An arginine projects from a helix of this Bacillaceae bacteriocin immunity protein, flanked by acidic residues. In the starting model, a nanobody reaches it with backbone hydrogen bonds from CDR1 and CDR3, while CDR2 lies against the target's C-terminal helix.

Target sequence: MTSEHLLAAYQTLWLNRSFAPKQSMTSEDQLREAILKDLRDEMTHPRVRQTPYVKYHLGIKRILNSSLSSDEKVALTSLYTNLLDSCI

Starting nanobody: EVQLVESGGGLVQPGGSLRLSCAASGFTVRLYSMGWFRQAPGQEREFVAWINAAGGRTYYSDSAKGRFTISRDNAKNTVYLQMNSLKPEDTGVYFCAKSGGSSYRDLSYASWGQGTQVTVSS

All structures and outcomes here reflect a computer's prediction of the interface, not a laboratory measurement. Numbering runs sequentially along each chain, and residues belong to the binder unless marked as the target's. Each round is compared with the reference, the best design so far.

What does R30->K + L31->G + G100->A do? R30 forms a salt bridge with target E33, L31 rests on target D29, R32 and E33, and the backbones of L31 and G100 hydrogen-bond to target R32, the central arginine.

Result: Predicted affinity decreases sharply, and no reliable pose emerges. Losing leucine's bulk may contribute, but the changes cannot be separated.

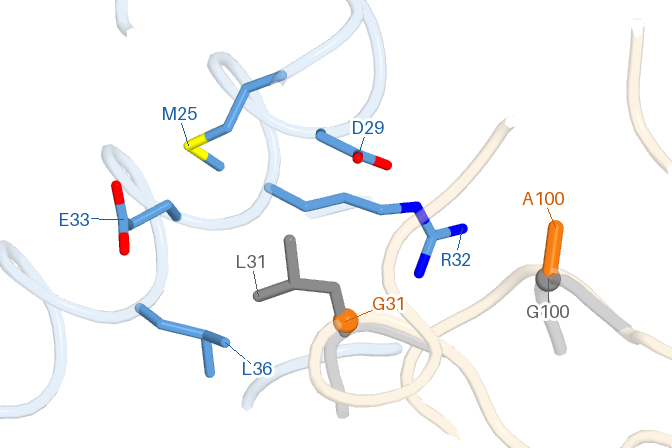
L31->G + G100->A on the reference pose, with old side chains gray, new ones orange, and target residues including D29, R32 and E33 blue. These views use one predicted model apiece and draw its polar contacts as dashes; some don't hold up in repeat predictions, and the text doesn't count them.

How about R30->W + L31->V, exchanging the partner of target E33 for an aromatic ring and shortening the leucine beside it?

Result: The pair is predicted to be very harmful, leaving the binder's placement uncertain. Tryptophan cannot form a salt bridge, and valine may fall short of the helix.

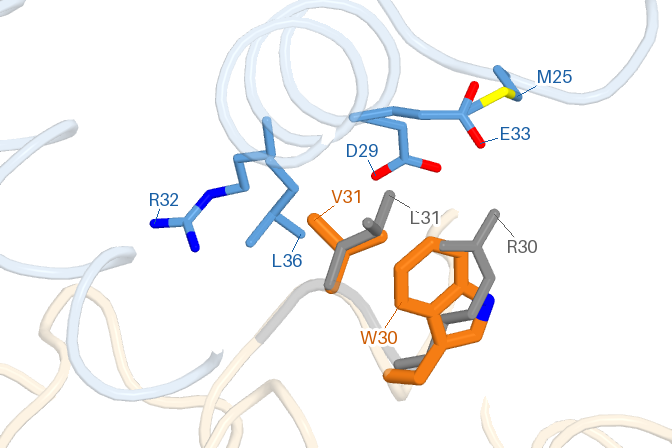
R30->W + L31->V on the reference pose, near target D29, R32 and E33.

Y32 in CDR1 lies against target E28 and R32 and hydrogen-bonds to target D29. What follows from Y32->D?

Result: This change alone is predicted to impair binding severely, with no trustworthy pose. Aspartate removes the ring and is probably repelled by the target's acids.

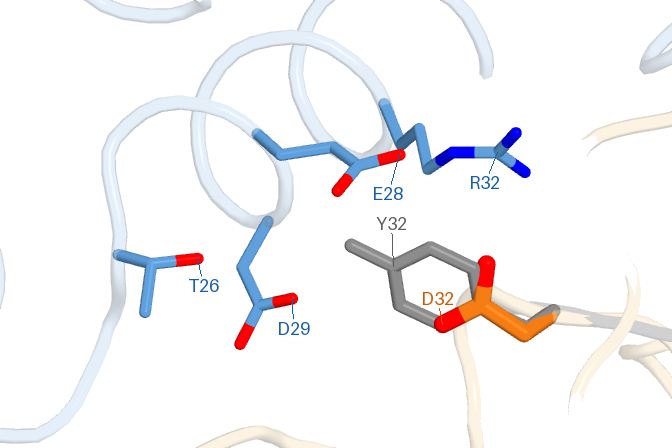
Y32->D on the reference pose, near target E28, D29 and R32.

What if both residues whose backbones hold target R32 grow, through L31->Y + G100->Q?

Result: Predicted binding is greatly reduced. The complex cannot be modelled with confidence, perhaps because larger side chains crowd the arginine.

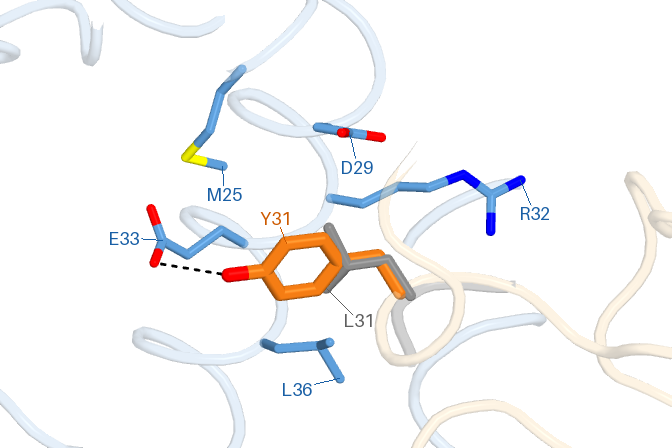
L31->Y beside target D29, R32 and E33.

T28 hydrogen-bonds to target D29, the A53 backbone to target S86, and S102 to target N82. Where does T28->E + A53->L + S102->R lead?

Result: Predicted binding is essentially unchanged, so the starting design remains the reference. L53 meets target L36 and S86, but among these positions' hydrogen bonds only the backbone link to target D29 survives. Target R32 also loses L31's packing and G100's bond. Gains and losses may cancel.

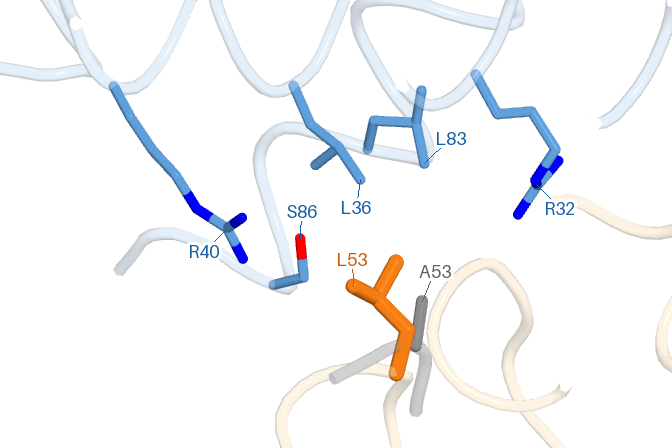
A53->L near target L36, L83 and S86.

And T28->A + A53->I + A110->F? The first two revisit the partners of target D29 and S86, while A110 in CDR3 has no lasting contact.

Result: The combination is predicted to be helpful and becomes the reference. I53 nestles against target L36 and S86, bonding backbone to backbone with the serine. A28 keeps its backbone bond, F110 makes no stable contact, and L31 stops packing against target R32. Isoleucine's hydrophobic fit is a plausible cause, though it is not isolated.

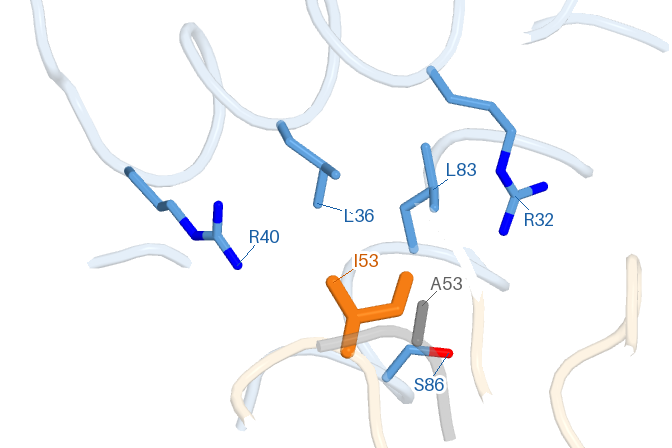
A53->I near target L36, L83 and S86.

What happens with A28->H + R30->I + L31->Q, across the CDR1 stretch that contacts target D29, R32 and E33?

Result: The set is computed to be highly unfavorable, and the binder finds no definite position. Losing the salt bridge and leucine's nonpolar surface could both matter.

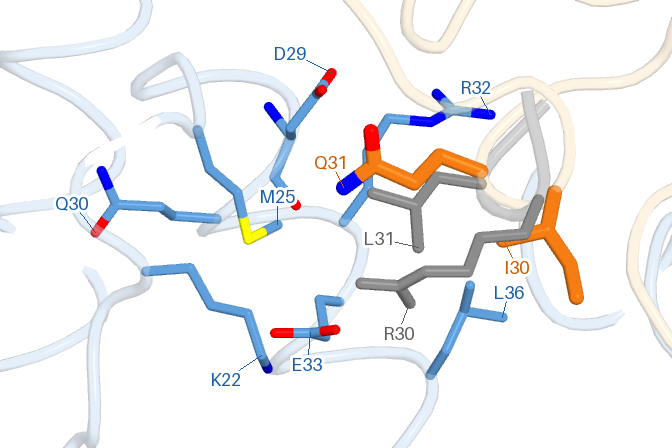
R30->I + L31->Q on the reference pose, near target D29, R32 and E33.

A54 in CDR2 sits against target C87. What does a negative charge do here, with A54->E?

Result: Predicted affinity increases greatly, and the change is carried forward. The E54 backbone hydrogen-bonds to target R40, although R57 loses a bond to target I88 and K98 its salt bridge with target E28. Attraction between glutamate and the arginine may explain the gain, but no salt bridge between them appears.

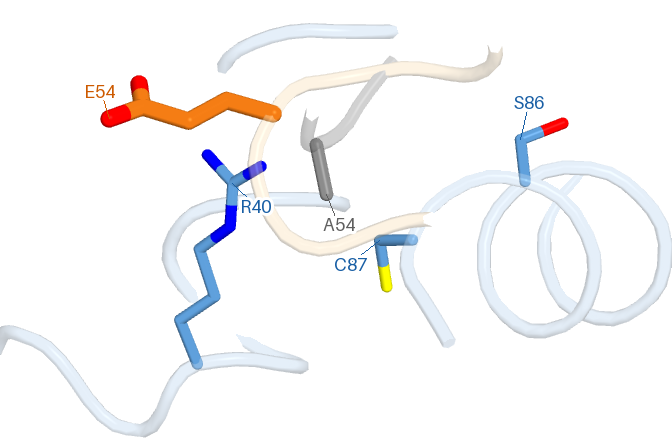
A54->E beside target R40, S86 and C87.

A28 bonds to target D29, Y32 covers target E28, D29 and R32, and N52 leans on target S86. How does A28->D + Y32->R + N52->H fare?

Result: It is predicted to impair binding badly, and no convincing complex forms. Removing the tyrosine ring is again a suspect, as is adding an acid beside target D29.

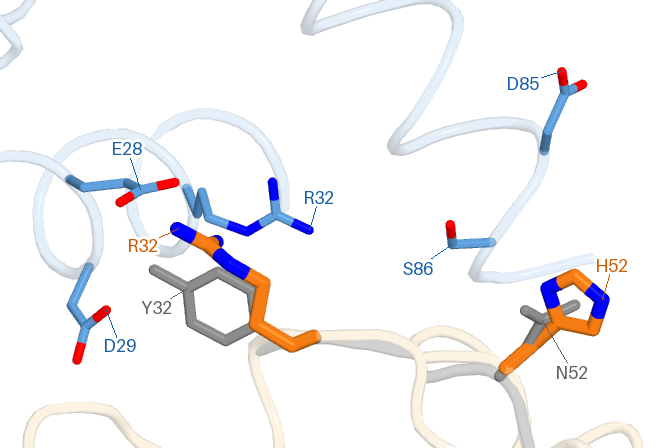
Y32->R + N52->H on the reference pose, near target D29, R32 and S86.

G26 only grazes target T26, and G56 brushes target S86, C87 and I88. What comes of G26->A + G56->K?

Result: Predicted affinity decreases steeply. A26 still grazes its neighbor, K56 finds no steady partner, and the backbone bonds from E54 to target R40 and G100 to target R32 disappear. One or both glycines may permit a loop shape that positions other residues.

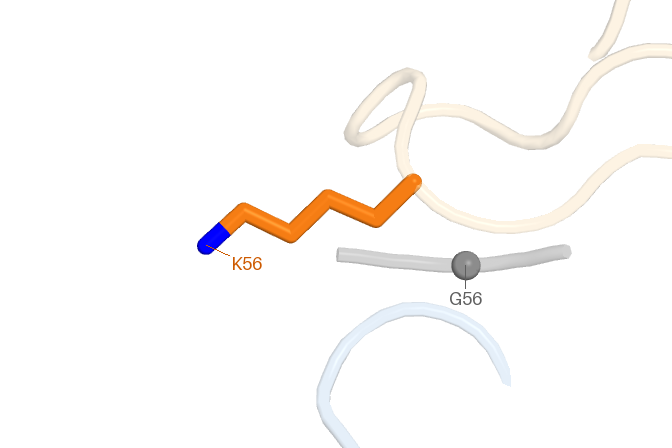
G56->K with the old binder laid onto the new pose, and no target residue near enough to draw.

E54 bonds to target R40 through its backbone. What does swapping its side chain, E54->L, do?

Result: The swap is computed to be strongly unfavorable. Leucine lies against target R40, but the hydrogen bond goes, as does I53's backbone bond with target S86. This suggests that an acid suits the arginine better than a hydrocarbon does.

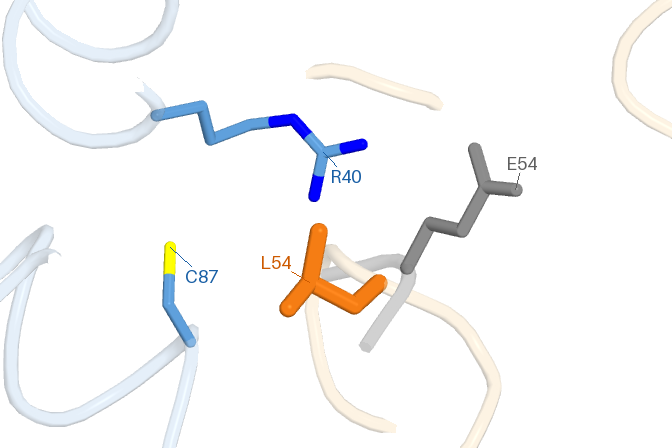
E54->L beside target R40 and C87.

What about Y32->E + G55->E + S99->E? Y32 spans target E28, D29 and R32, G55 skims target C87 and I88, and S99 just reaches target R32.

Result: Predicted binding is much reduced, with no dependable pose. The acids around target R32 probably repel added glutamates, and the ring is gone too.

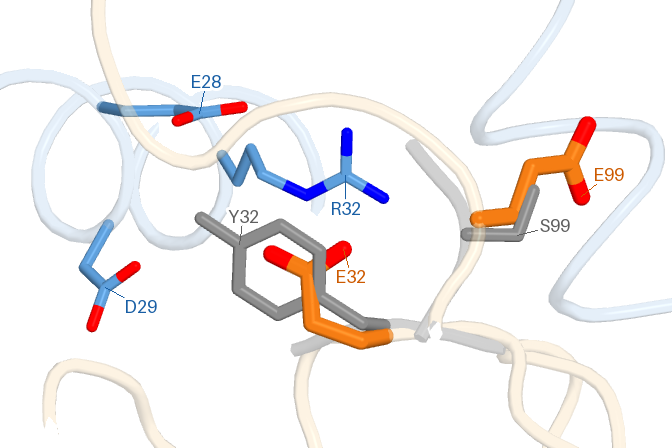
Y32->E + S99->E on the reference pose, near target E28, D29 and R32.

How does E54->L + G101->L compare, altering both the partner of target R40 and a CDR3 glycine that lightly touches target N82 and S86?

Result: Together they are predicted to be very harmful. L54 rests on target R40 and S86, while L101 holds no contact. I53 loses its bond with target S86, and S102 its packing against target D85. Judging from its solo round, E54->L could account for the drop.

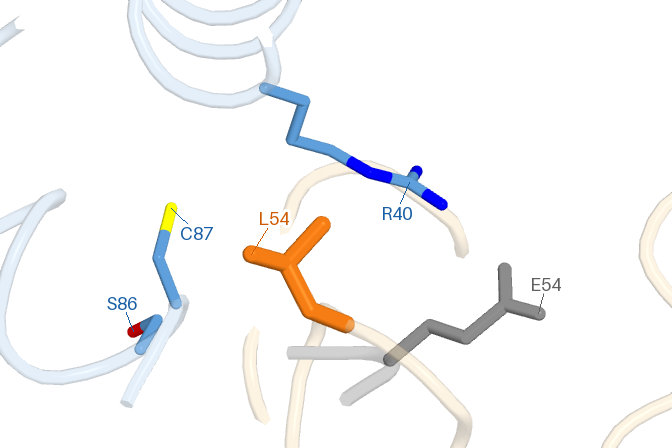
E54->L beside target R40, S86 and C87.

L31 lies over target D29 and E33, and N52 against target S86. What if both shrink, with L31->V + N52->S?

Result: Predicted affinity decreases markedly, and the pose becomes uncertain. Even these conservative changes may leave gaps, though neither is tested alone.

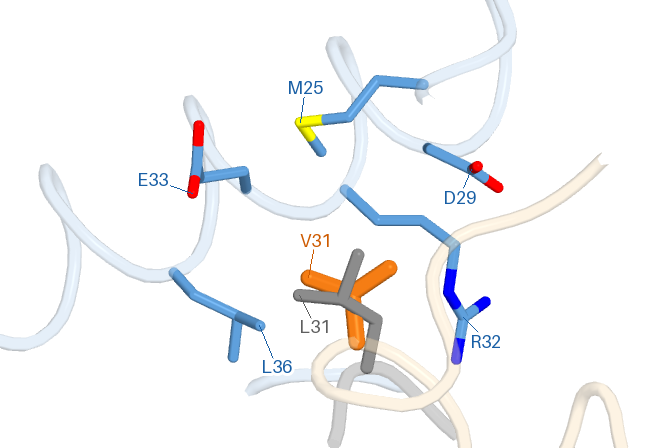
L31->V near target D29, R32 and E33.

I53 contacts target L36 and S86, E54 bonds to target R40, and L107 has no regular partner. What is the effect of I53->G + E54->A + L107->R?

Result: The trio is computed to be very unfavorable. G53 scarcely reaches target S86, and R107 stays unengaged. A54 touches target L36 and keeps the backbone bond to target R40, while G55 and S102 gain bonds to target S86 and D85, respectively. Hydrogen bonds apparently do not offset the lost bulk and altered charge.

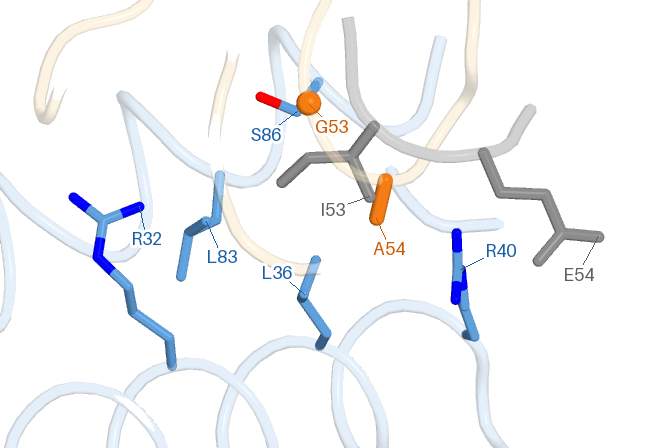
I53->G + E54->A near target L36, R40 and S86.

What happens when N52, against target S86, and K98, faintly touching target E28, turn nonpolar through N52->L + K98->M?

Result: Predicted binding is heavily reduced. L52 still meets target S86, M98 has no stable contact, and S102 stops packing against target N82. These small shifts do not readily explain so large an effect.

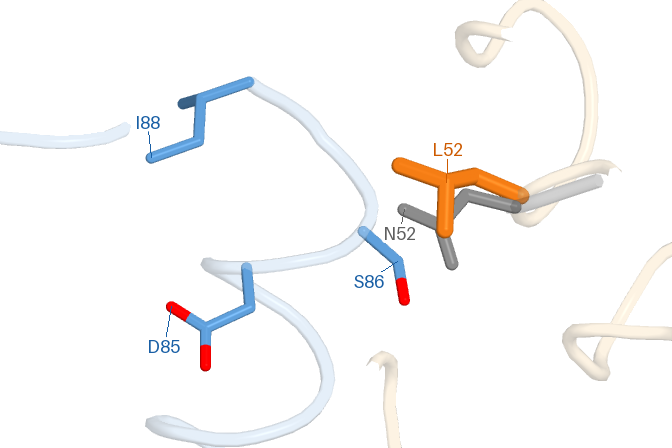
N52->L beside target D85, S86 and I88.

In CDR3, G101 and Y109 both just brush target N82, and the glycine also skims target S86. What does G101->T + Y109->S bring?

Result: It is predicted to improve binding, and both changes join the reference. T101 settles against target N82, S102 shifts from there to target S86, and S109 makes no persistent contact. A small polar side chain may suit the asparagine, though removing the tyrosine could also contribute.

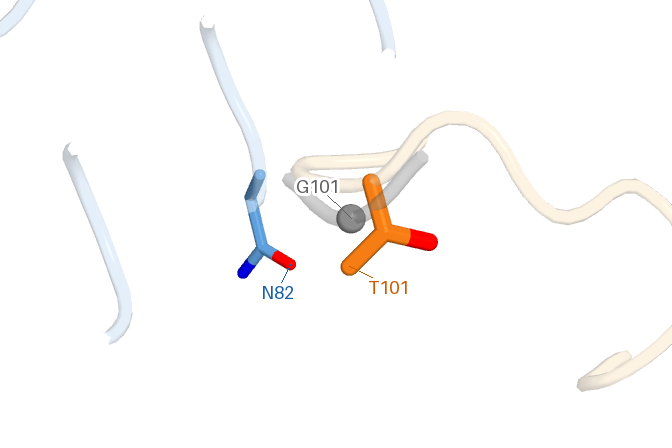
G101->T beside target N82.

S102 now rests on target D85 and S86. What does S102->R do on its own?

Result: It is predicted to be harmful. R102 reaches target A75, S78 and L79 instead. Y32 and T101 gain hydrogen bonds to target E28, and S33 to target S86, but G100's bond to target R32 and T101's packing against target N82 vanish. The long side chain may displace CDR3, since the same G100 bond disappears in the earlier, neutral combination containing it.

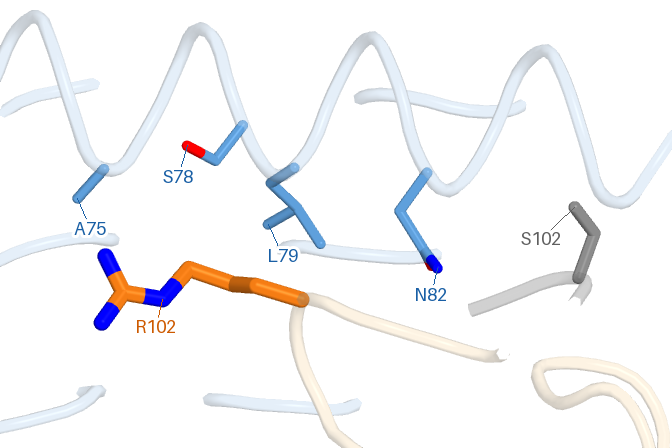
S102->R near target A75, S78, L79 and N82, with the old binder laid onto the new pose.

What of R30->W + E54->M, which replaces the partners of target E33 and R40 with uncharged residues?

Result: Predicted affinity decreases drastically, and no credible pose remains. Lost charge complementarity is the likely reason.

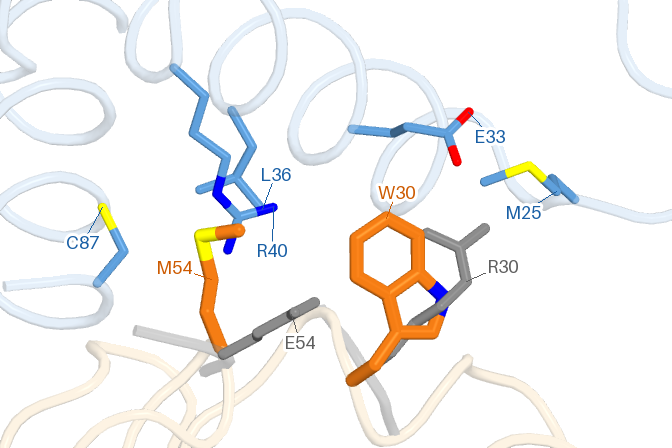
R30->W + E54->M on the reference pose, near target E33, L36 and R40.

The best design overall carries T28->A + A53->I + A54->E + G101->T + Y109->S + A110->F. Its interface is confidently modelled, and predicted binding is greatly improved over the start.

Final nanobody: EVQLVESGGGLVQPGGSLRLSCAASGFAVRLYSMGWFRQAPGQEREFVAWINIEGGRTYYSDSAKGRFTISRDNAKNTVYLQMNSLKPEDTGVYFCAKSGTSSYRDLSSFSWGQGTQVTVSS

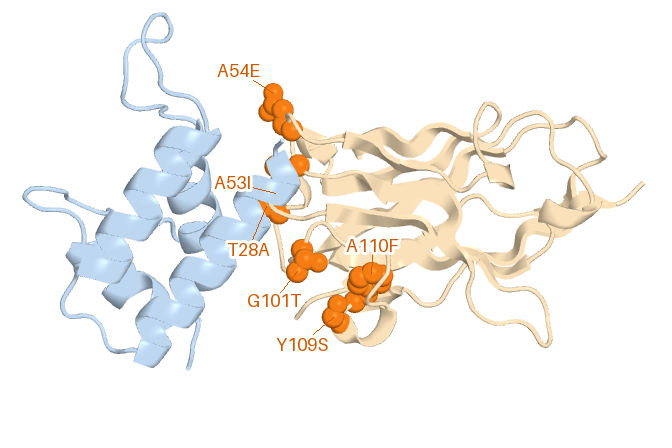
The whole final complex, with the target pale blue, the binder pale orange, and side chains that differ from the start as orange spheres.

What, then, does this target want? Along its acidic helix, the predictions favor a positive R30 opposite target E33, an aliphatic L31 and an aromatic Y32, with the backbones of L31 and G100 reaching target R32. In CDR2 they favor N52 against target S86, a hydrophobic I53 against target L36 and S86, and an acidic E54 near target R40. In CDR3 they favor small polar residues, T101 and S102, along target N82, D85 and S86.

The evidence is most direct at binder positions 32, 54 and 102, each changed alone, while the rest is inferred from combinations. The predictions argue against an acid at position 32, leucine at 54 and arginine at 102, and more tentatively against replacing R30, L31 or the glycines at 56 and 100.